# Editing a nanobody against a DUF1330 domain-containing protein

Target, a DUF1330 domain-containing protein: MTAKIPEEGIEKFNEYESHVLPLLHEHGAKMERRLQSPDRLIEIHIIWFPSSQSFENYCTDPRRNEHIYLLVESGAEIELRVMKDLK

Starting nanobody, numbered sequentially rather than by an antibody scheme: QVQLVESGGGLVQAGGSLRLSCAASGYTDSITWYGWFRQAPGKEREGVAAMFVKNGETLYADSVKGRFTISRDKGKNTVYLQMDSLKPEDTATYYCAAITMDGTYILRAHWGQGTQVTVSS

The predicted pose of the binder on its target:
Amino acid sequence: MTAKIPEEGIEKFNEYESHVLPLLHEHGAKMERRLQSPDRLIEIHIIWFPSSQSFENYCTDPRRNEHIYLLVESGAEIELRVMKDLK
Amino acid sequence: QVQLVESGGGLVQAGGSLRLSCAASGYTDSITWYGWFRQAPGKEREGVAAMFVKNGETLYADSVKGRFTISRDKGKNTVYLQMDSLKPEDTATYYCAAITMDGTYILRAHWGQGTQVTVSS
């Protein structure tokens, strides 16, 4: 996952993440890397999921729905890439 | 591109009703979520009502539950906000927003220009 976040939206984006990232472990996922650019306007997450079904279950988890207002207000643009682990 | 155009704002007396419309145009098949936000003078913009396109699930801010209803016309790509039992504190600029997801690659928010709602006592 790559997020591009306007400066004025950083606090809203951080609040959003505080609610949704803890749900990862309930889906068997692991945050392998969480990276931030020096200006805090870009975050990169490398997240492992045990299956494509686990990823879909996290994405559709109803507990995330309550917080989507924060994501929208942050103005963040989210890019998702499904990747193959090359060892 | 997705474009959102709000309409239906205006001046209304307390206790009255108003229906806002949000017409979506462009690449609307990628829209996964609609929301209404409002911003009163001197306050932060806040979420009011939302709908998930896939399952039709709705969410409301506590301040509007039981008074406001979000709905959607699939044939017109139009989302509505029915506002009943209006109060002076509902006075704000109301914004329509949508989230697009193009395949599994890019999640992006889109905003309308806003429509003014004024509730007089």

All structures and binding effects here come from computation, not from measurement.

## 1. Y105W

Y105W, in the binder's CDR3, is predicted to be neutral. Tryptophan keeps the backbone hydrogen bond to target L80 and adds packing there, but binder I99 loses target I68 and binder W111 loses target E73. These changes may cancel out. The starting nanobody remains the template.

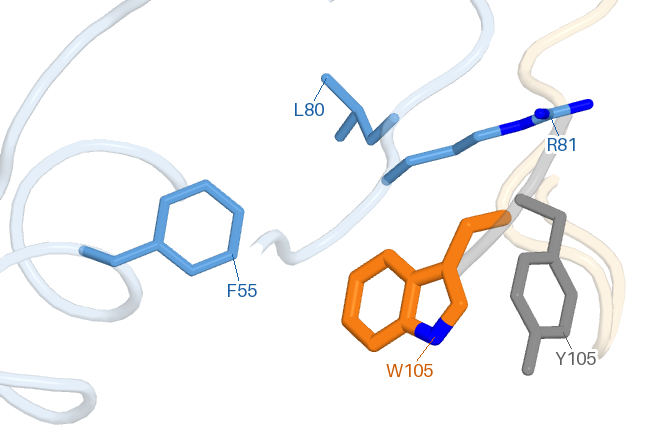
Y105W near target F55, L80 and R81, with the old side chain gray, the new one orange and target residues blue. In every panel, a dashed line is a polar contact in that particular model; the text goes by what most predictions agree on, which may be fewer bonds.

## 2. L59R/Y105M

L59R/Y105M is predicted to be strongly deleterious. In the template, CDR2 residue L59 rests against target N65, and Y105 bonds to the backbone of target L80. The design cannot be placed reliably, so neither edit can be singled out.

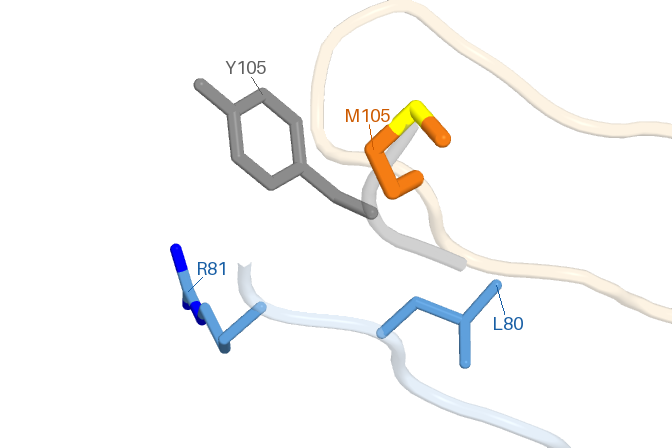
Y105M, overlaid on the template's pose, beside target L80 and R81.

## 3. I106N

The CDR3 edit I106N is predicted to be deleterious. Isoleucine only grazes target I78 and E79, and the new pose is uncertain, so contacts explain little. A β-branched side chain may support this extended stretch better than asparagine does.

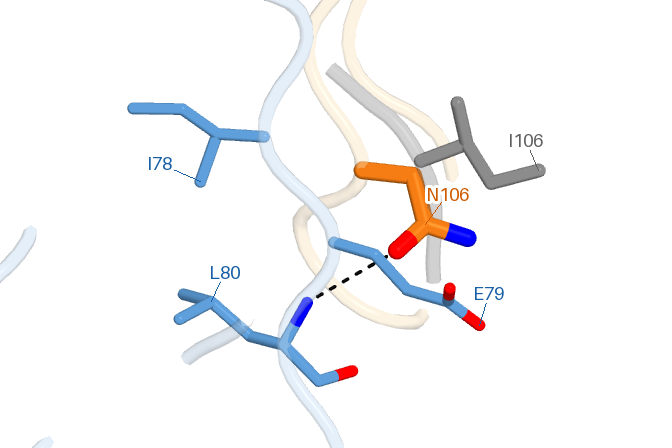
I106N alongside target I78, E79 and L80.

## 4. A50T/Y105F/I106F/L107T

A deleterious effect is predicted for A50T/Y105F/I106F/L107T. The template's A50, in CDR2, sits against target Y69, while L107 touches target L71 and I78. No dependable pose emerges. Threonine might crowd the tyrosine, but the CDR3 edits could equally be responsible.

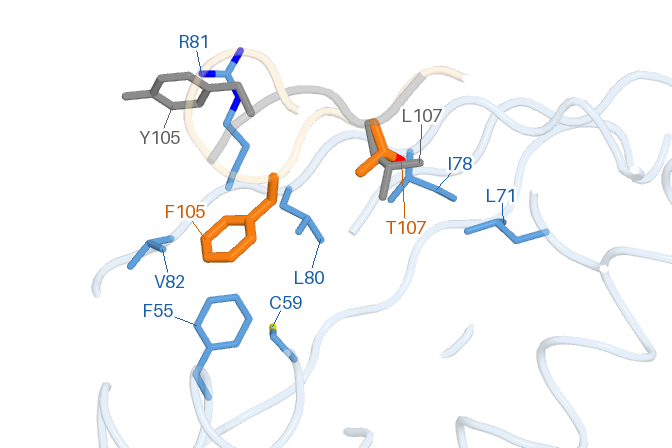
Y105F and L107T, superimposed on the template's pose, with target F55, C59, L71, I78 and L80.

## 5. L107Q/R108E

Together, L107Q/R108E are predicted to be highly deleterious. Binder R108 forms a salt bridge with target E77, and glutamate would put like charges side by side. Repulsion is a plausible cause, although the new contacts are unresolved and L107Q is not separated from it here.

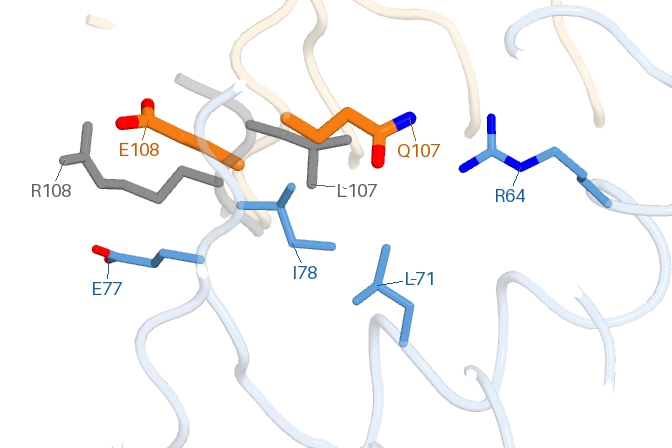
L107Q and R108E near target R64, L71, E77 and I78.

## 6. W33L/L59F/I99R/Y105R

W33L/L59F/I99R/Y105R is predicted to be severely deleterious. In the template, W33 of CDR1 and I99 of CDR3 both cover I68 and V72 on a target helix. Shrinking one and charging the other probably suits this hydrophobic patch poorly, though there is no trustworthy pose to check.

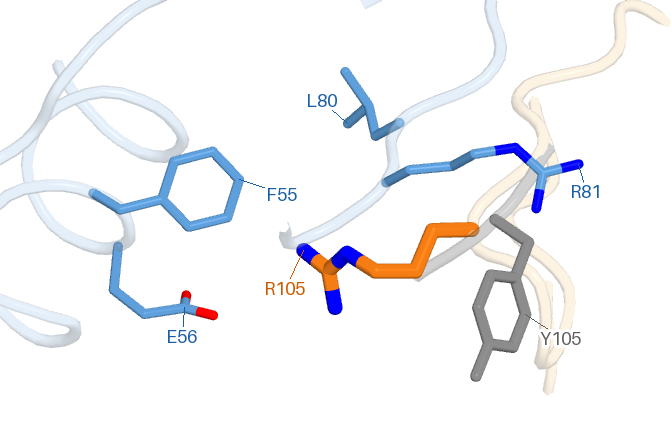
Y105R with target F55, E56, L80 and R81.

## 7. F52Y/L59N/T104I/I106V

The prediction for F52Y/L59N/T104I/I106V is strongly deleterious. Binder F52 and L59 meet target N65, with F52 also reaching target I68, whereas T104 and I106 make only glancing contact. A more polar CDR2 may be the cost, but the design's placement is unclear.

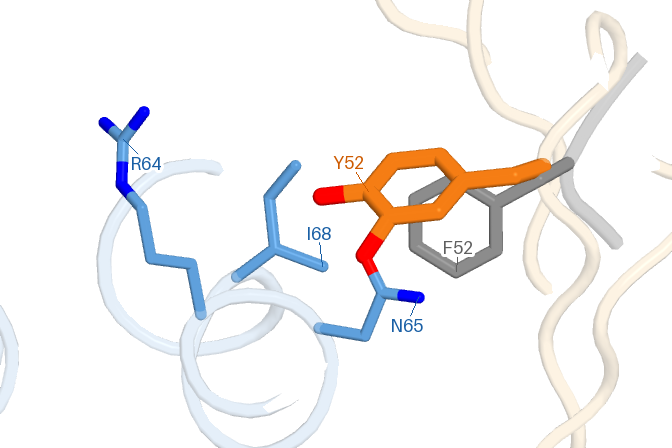
F52Y beside target R64, N65 and I68.

## 8. F52H

On its own, F52H is predicted to be deleterious. Histidine is smaller and more polar than phenylalanine, so it may cover target N65 and I68 less well. This is an inference from the old contacts, since the new ones cannot be assigned.

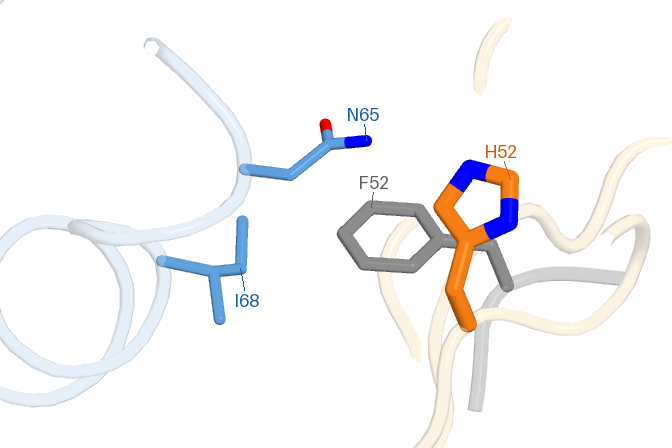
F52H next to target N65 and I68.

## 9. Y105G/R108F

Y105G/R108F is predicted to be markedly deleterious. Phenylalanine cannot replace the salt bridge to target E77, and glycine may loosen the backbone that pairs with target L80. The design has no settled pose, and either edit could contribute.

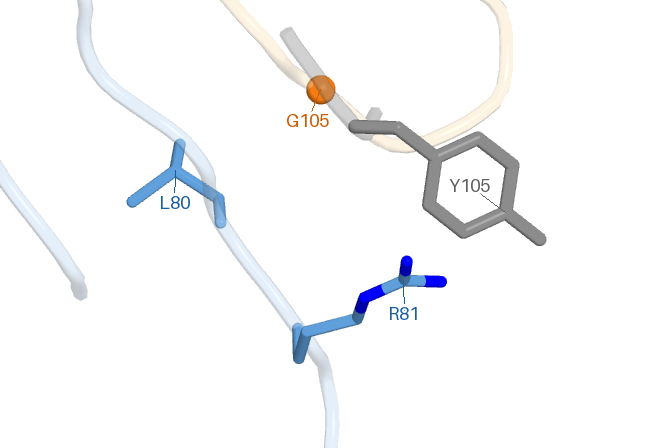
Y105G, laid over the template's pose, near target L80 and R81.

## 10. A97D/Y105D

A large deleterious effect is predicted for A97D/Y105D. Binder A97, at the base of CDR3, lies just within reach of target V72, where a carboxylate could be costly to bury. Added negative charge may also suit this acidic site poorly. The modelled complex is too uncertain to decide.

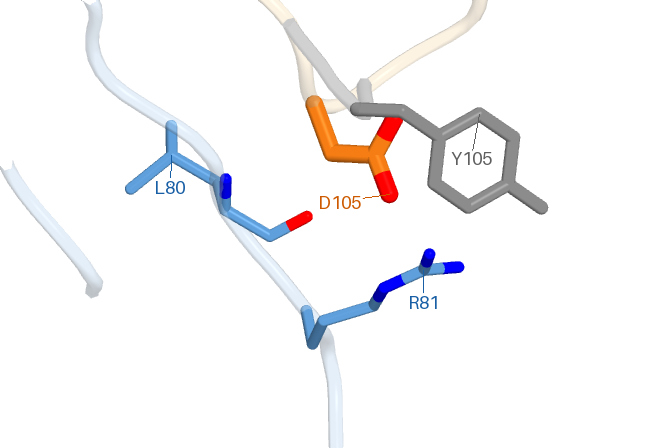
Y105D, placed on the template's pose, with target L80 and R81.

## 11. E57D/I99L

E57D/I99L is predicted to be beneficial, and this design becomes the template. In CDR2, the shorter D57 gives up the hydrogen bond to target N65. L99 stays against target V72 but leaves target I68. Lost contacts do not explain the gain, and neither edit is tested alone.

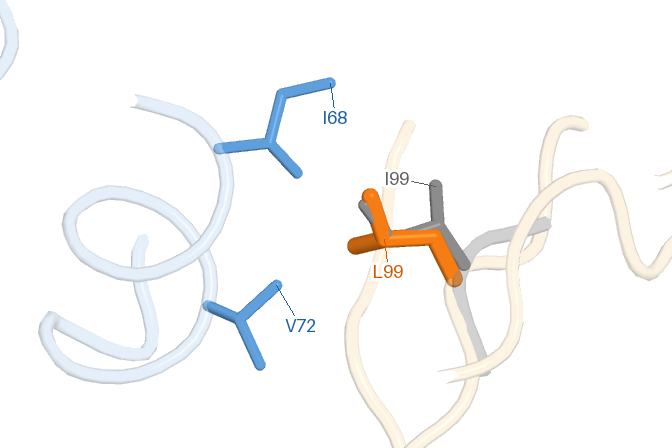
I99L beside target I68 and V72.

## 12. L59F/I106R/R108N/A109W

Against the new template, L59F/I106R/R108N/A109W is predicted to be strongly deleterious. R108N removes the charge that pairs with target E77. Larger rings replace L59, now against target E66 and Y69, and A109, against target V72. Crowding is possible, though no reliable pose shows it.

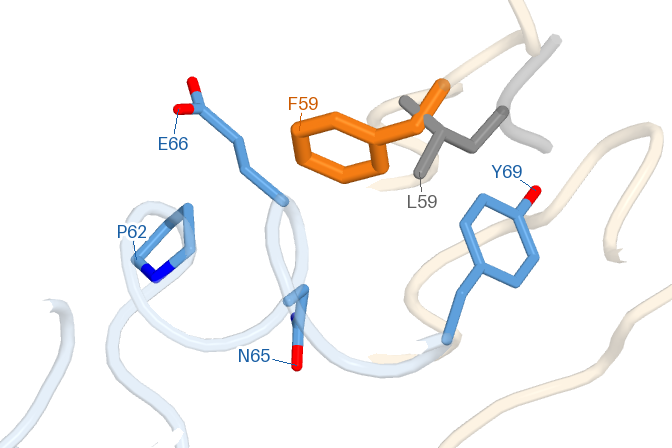
L59F among target P62, N65, E66 and Y69.

## 13. W33L/A50V

The pair W33L/A50V is predicted to be highly deleterious. W33 spans target I68, Y69 and V72, while leucine reaches only I68. V50 still touches target Y69 but loses its backbone hydrogen bond to it, and binder L59 gains one. Binder W111 also loses target E73. Poorer coverage of the helix is a likely cause.

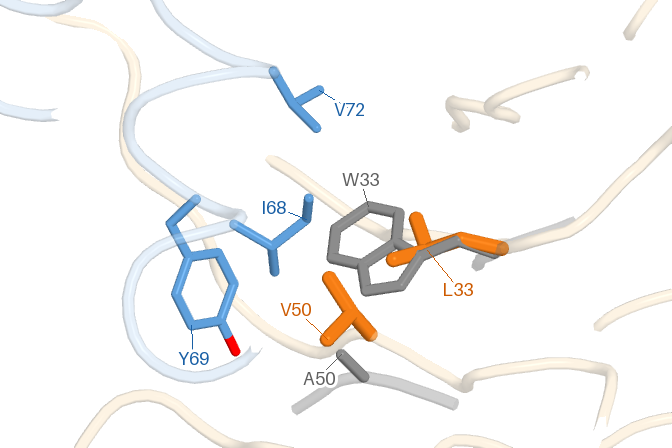
W33L and A50V facing target I68, Y69 and V72.

## 14. L59N/L99M/L107V/R108Y

For L59N/L99M/L107V/R108Y, the predicted effect is severely deleterious. The edits replace leucines that contact target E66, Y69, V72 and I78, along with the arginine paired with target E77. Lost packing and lost charge may both matter, but the new arrangement is undetermined.

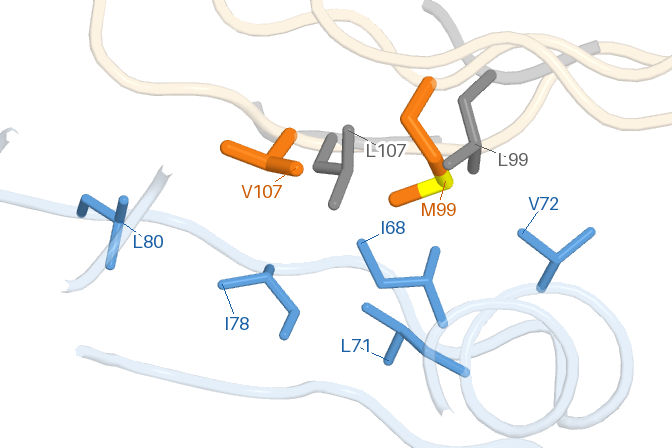
L107V and L99M with target I68, L71, V72, I78 and L80.

## 15. W33F/T104N/L107N/R108Y

W33F/T104N/L107N/R108Y is predicted to be strongly deleterious. F33 misses target Y69, N107 keeps only the backbone bond to target I78, and Y108 touches target E77 without a salt bridge. Binder W111 loses target E73. These losses apparently outweigh new backbone hydrogen bonds from N104 to target L80 and from L59 to target Y69, plus L99's contact with target I68.

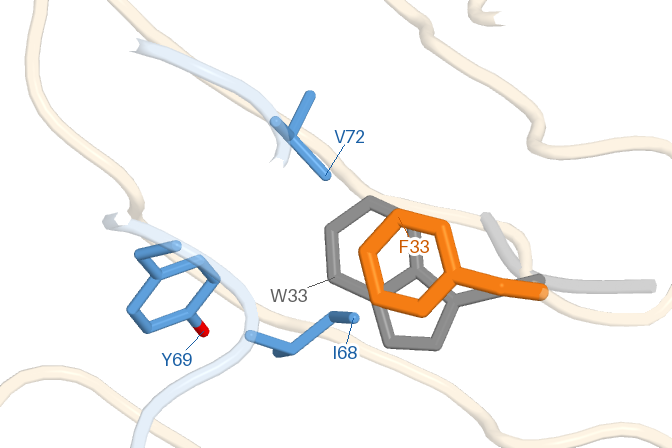
W33F near target I68, Y69 and V72.

## 16. W33M/A50L/F52H/L107Y

The design W33M/A50L/F52H/L107Y is predicted to be very deleterious. It remodels much of the binder surface facing target N65, I68, Y69 and V72, and includes F52H, already unfavorable alone. A poorer fit to the helix is plausible, although no firm pose is obtained.

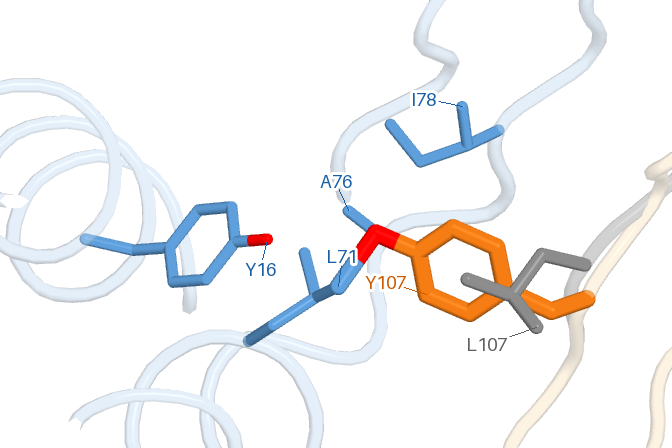
L107Y with target Y16, L71, A76 and I78.

## 17. Y105N

Y105N is predicted to be beneficial and joins E57D/I99L in the template. Asparagine keeps the backbone hydrogen bond to target L80 while shedding tyrosine's packing there. With tryptophan neutral earlier, an aromatic ring seems dispensable, but the contacts do not show why asparagine does better.

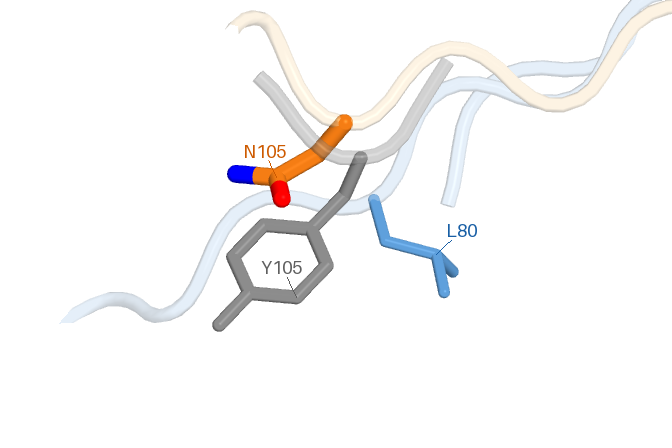
Y105N beside target L80.

## 18. I106W/L107Y

I106W/L107Y is predicted to be deleterious. Where I106 touches target E79, tryptophan also reaches target K4, E77 and I78. Y107 retains the backbone bond to target I78 and adds contact with target L80. The extra contacts do not explain the result; perhaps the rings strain the loop or shield charged groups from water.

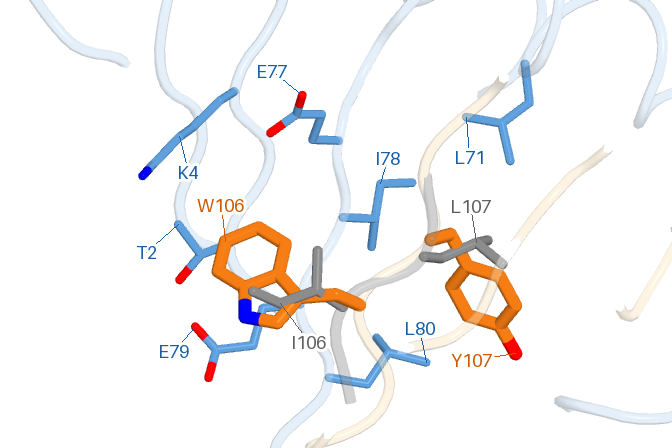
I106W and L107Y among target K4, L71, E77, I78, E79 and L80.

## 19. K54R/T104S/L107Q/A109P

A beneficial effect is predicted for K54R/T104S/L107Q/A109P, and all four edits are kept. Neither R54 in CDR2 nor S104 makes a lasting target contact. Q107 preserves the backbone bond to target I78, and P109 meets target G75 where alanine met V72. Proline may stiffen CDR3 usefully, though no edit is isolated. The tolerance of L107Q here points toward R108E as the problem in design 5.

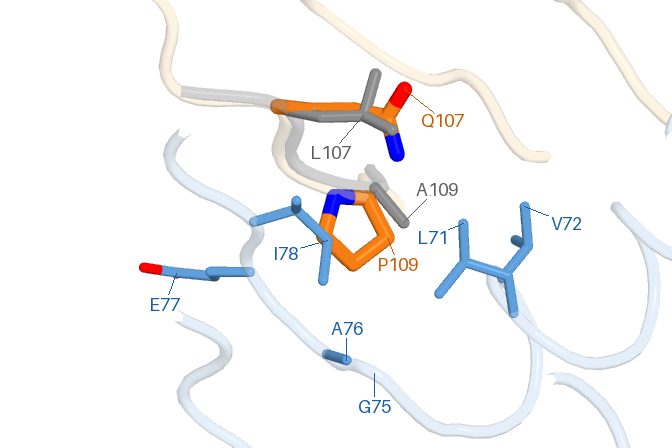
L107Q and A109P with target L71, V72, G75, A76, E77 and I78.

## The resulting nanobody

Design 19 is the best overall: QVQLVESGGGLVQAGGSLRLSCAASGYTDSITWYGWFRQAPGKEREGVAAMFVRNGDTLYADSVKGRFTISRDKGKNTVYLQMDSLKPEDTATYYCAALTMDGSNIQRPHWGQGTQVTVSS

It carries K54R/E57D/I99L/T104S/Y105N/L107Q/A109P and is predicted to be far better than the starting nanobody, with moderate confidence in the modelled interface.

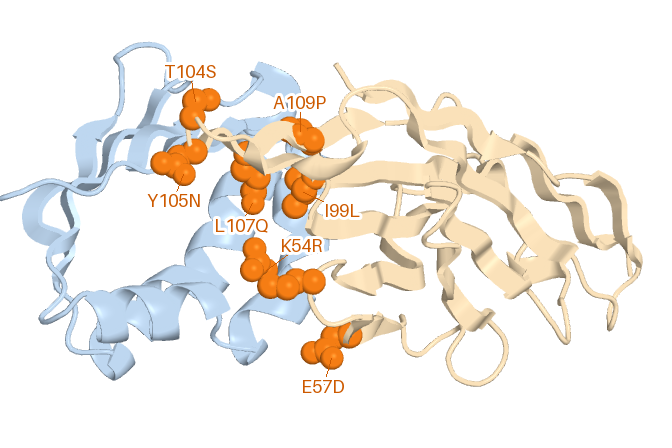
The final complex, with the target pale blue, the binder pale orange and side chains that differ from the start as orange spheres.

## What this target wants

The predictions favor hydrophobic cover over target I68, Y69 and V72. The binder supplies it with tryptophan at 33, phenylalanine at 52, a small alanine at 50 and an aliphatic residue at 99, while L59 lies against target N65. Framework F37 and W111 extend this cover, and binder E44 and R45 form salt bridges with target K12 and E73, respectively. These framework positions are never varied.

Along the target strand, the predictions favor backbone pairing from binder 105 and 107 to target L80 and I78, with asparagine and glutamine serving well. They also favor arginine at 108, opposite target E77. Every design replacing it fares much worse, as does every design replacing W33, though always alongside other edits.

The predictions argue against histidine at 52, asparagine at 106, paired bulky rings at 106 and 107, and, less directly, new charges beside target V72. Extra contacts alone do not predict a better binder.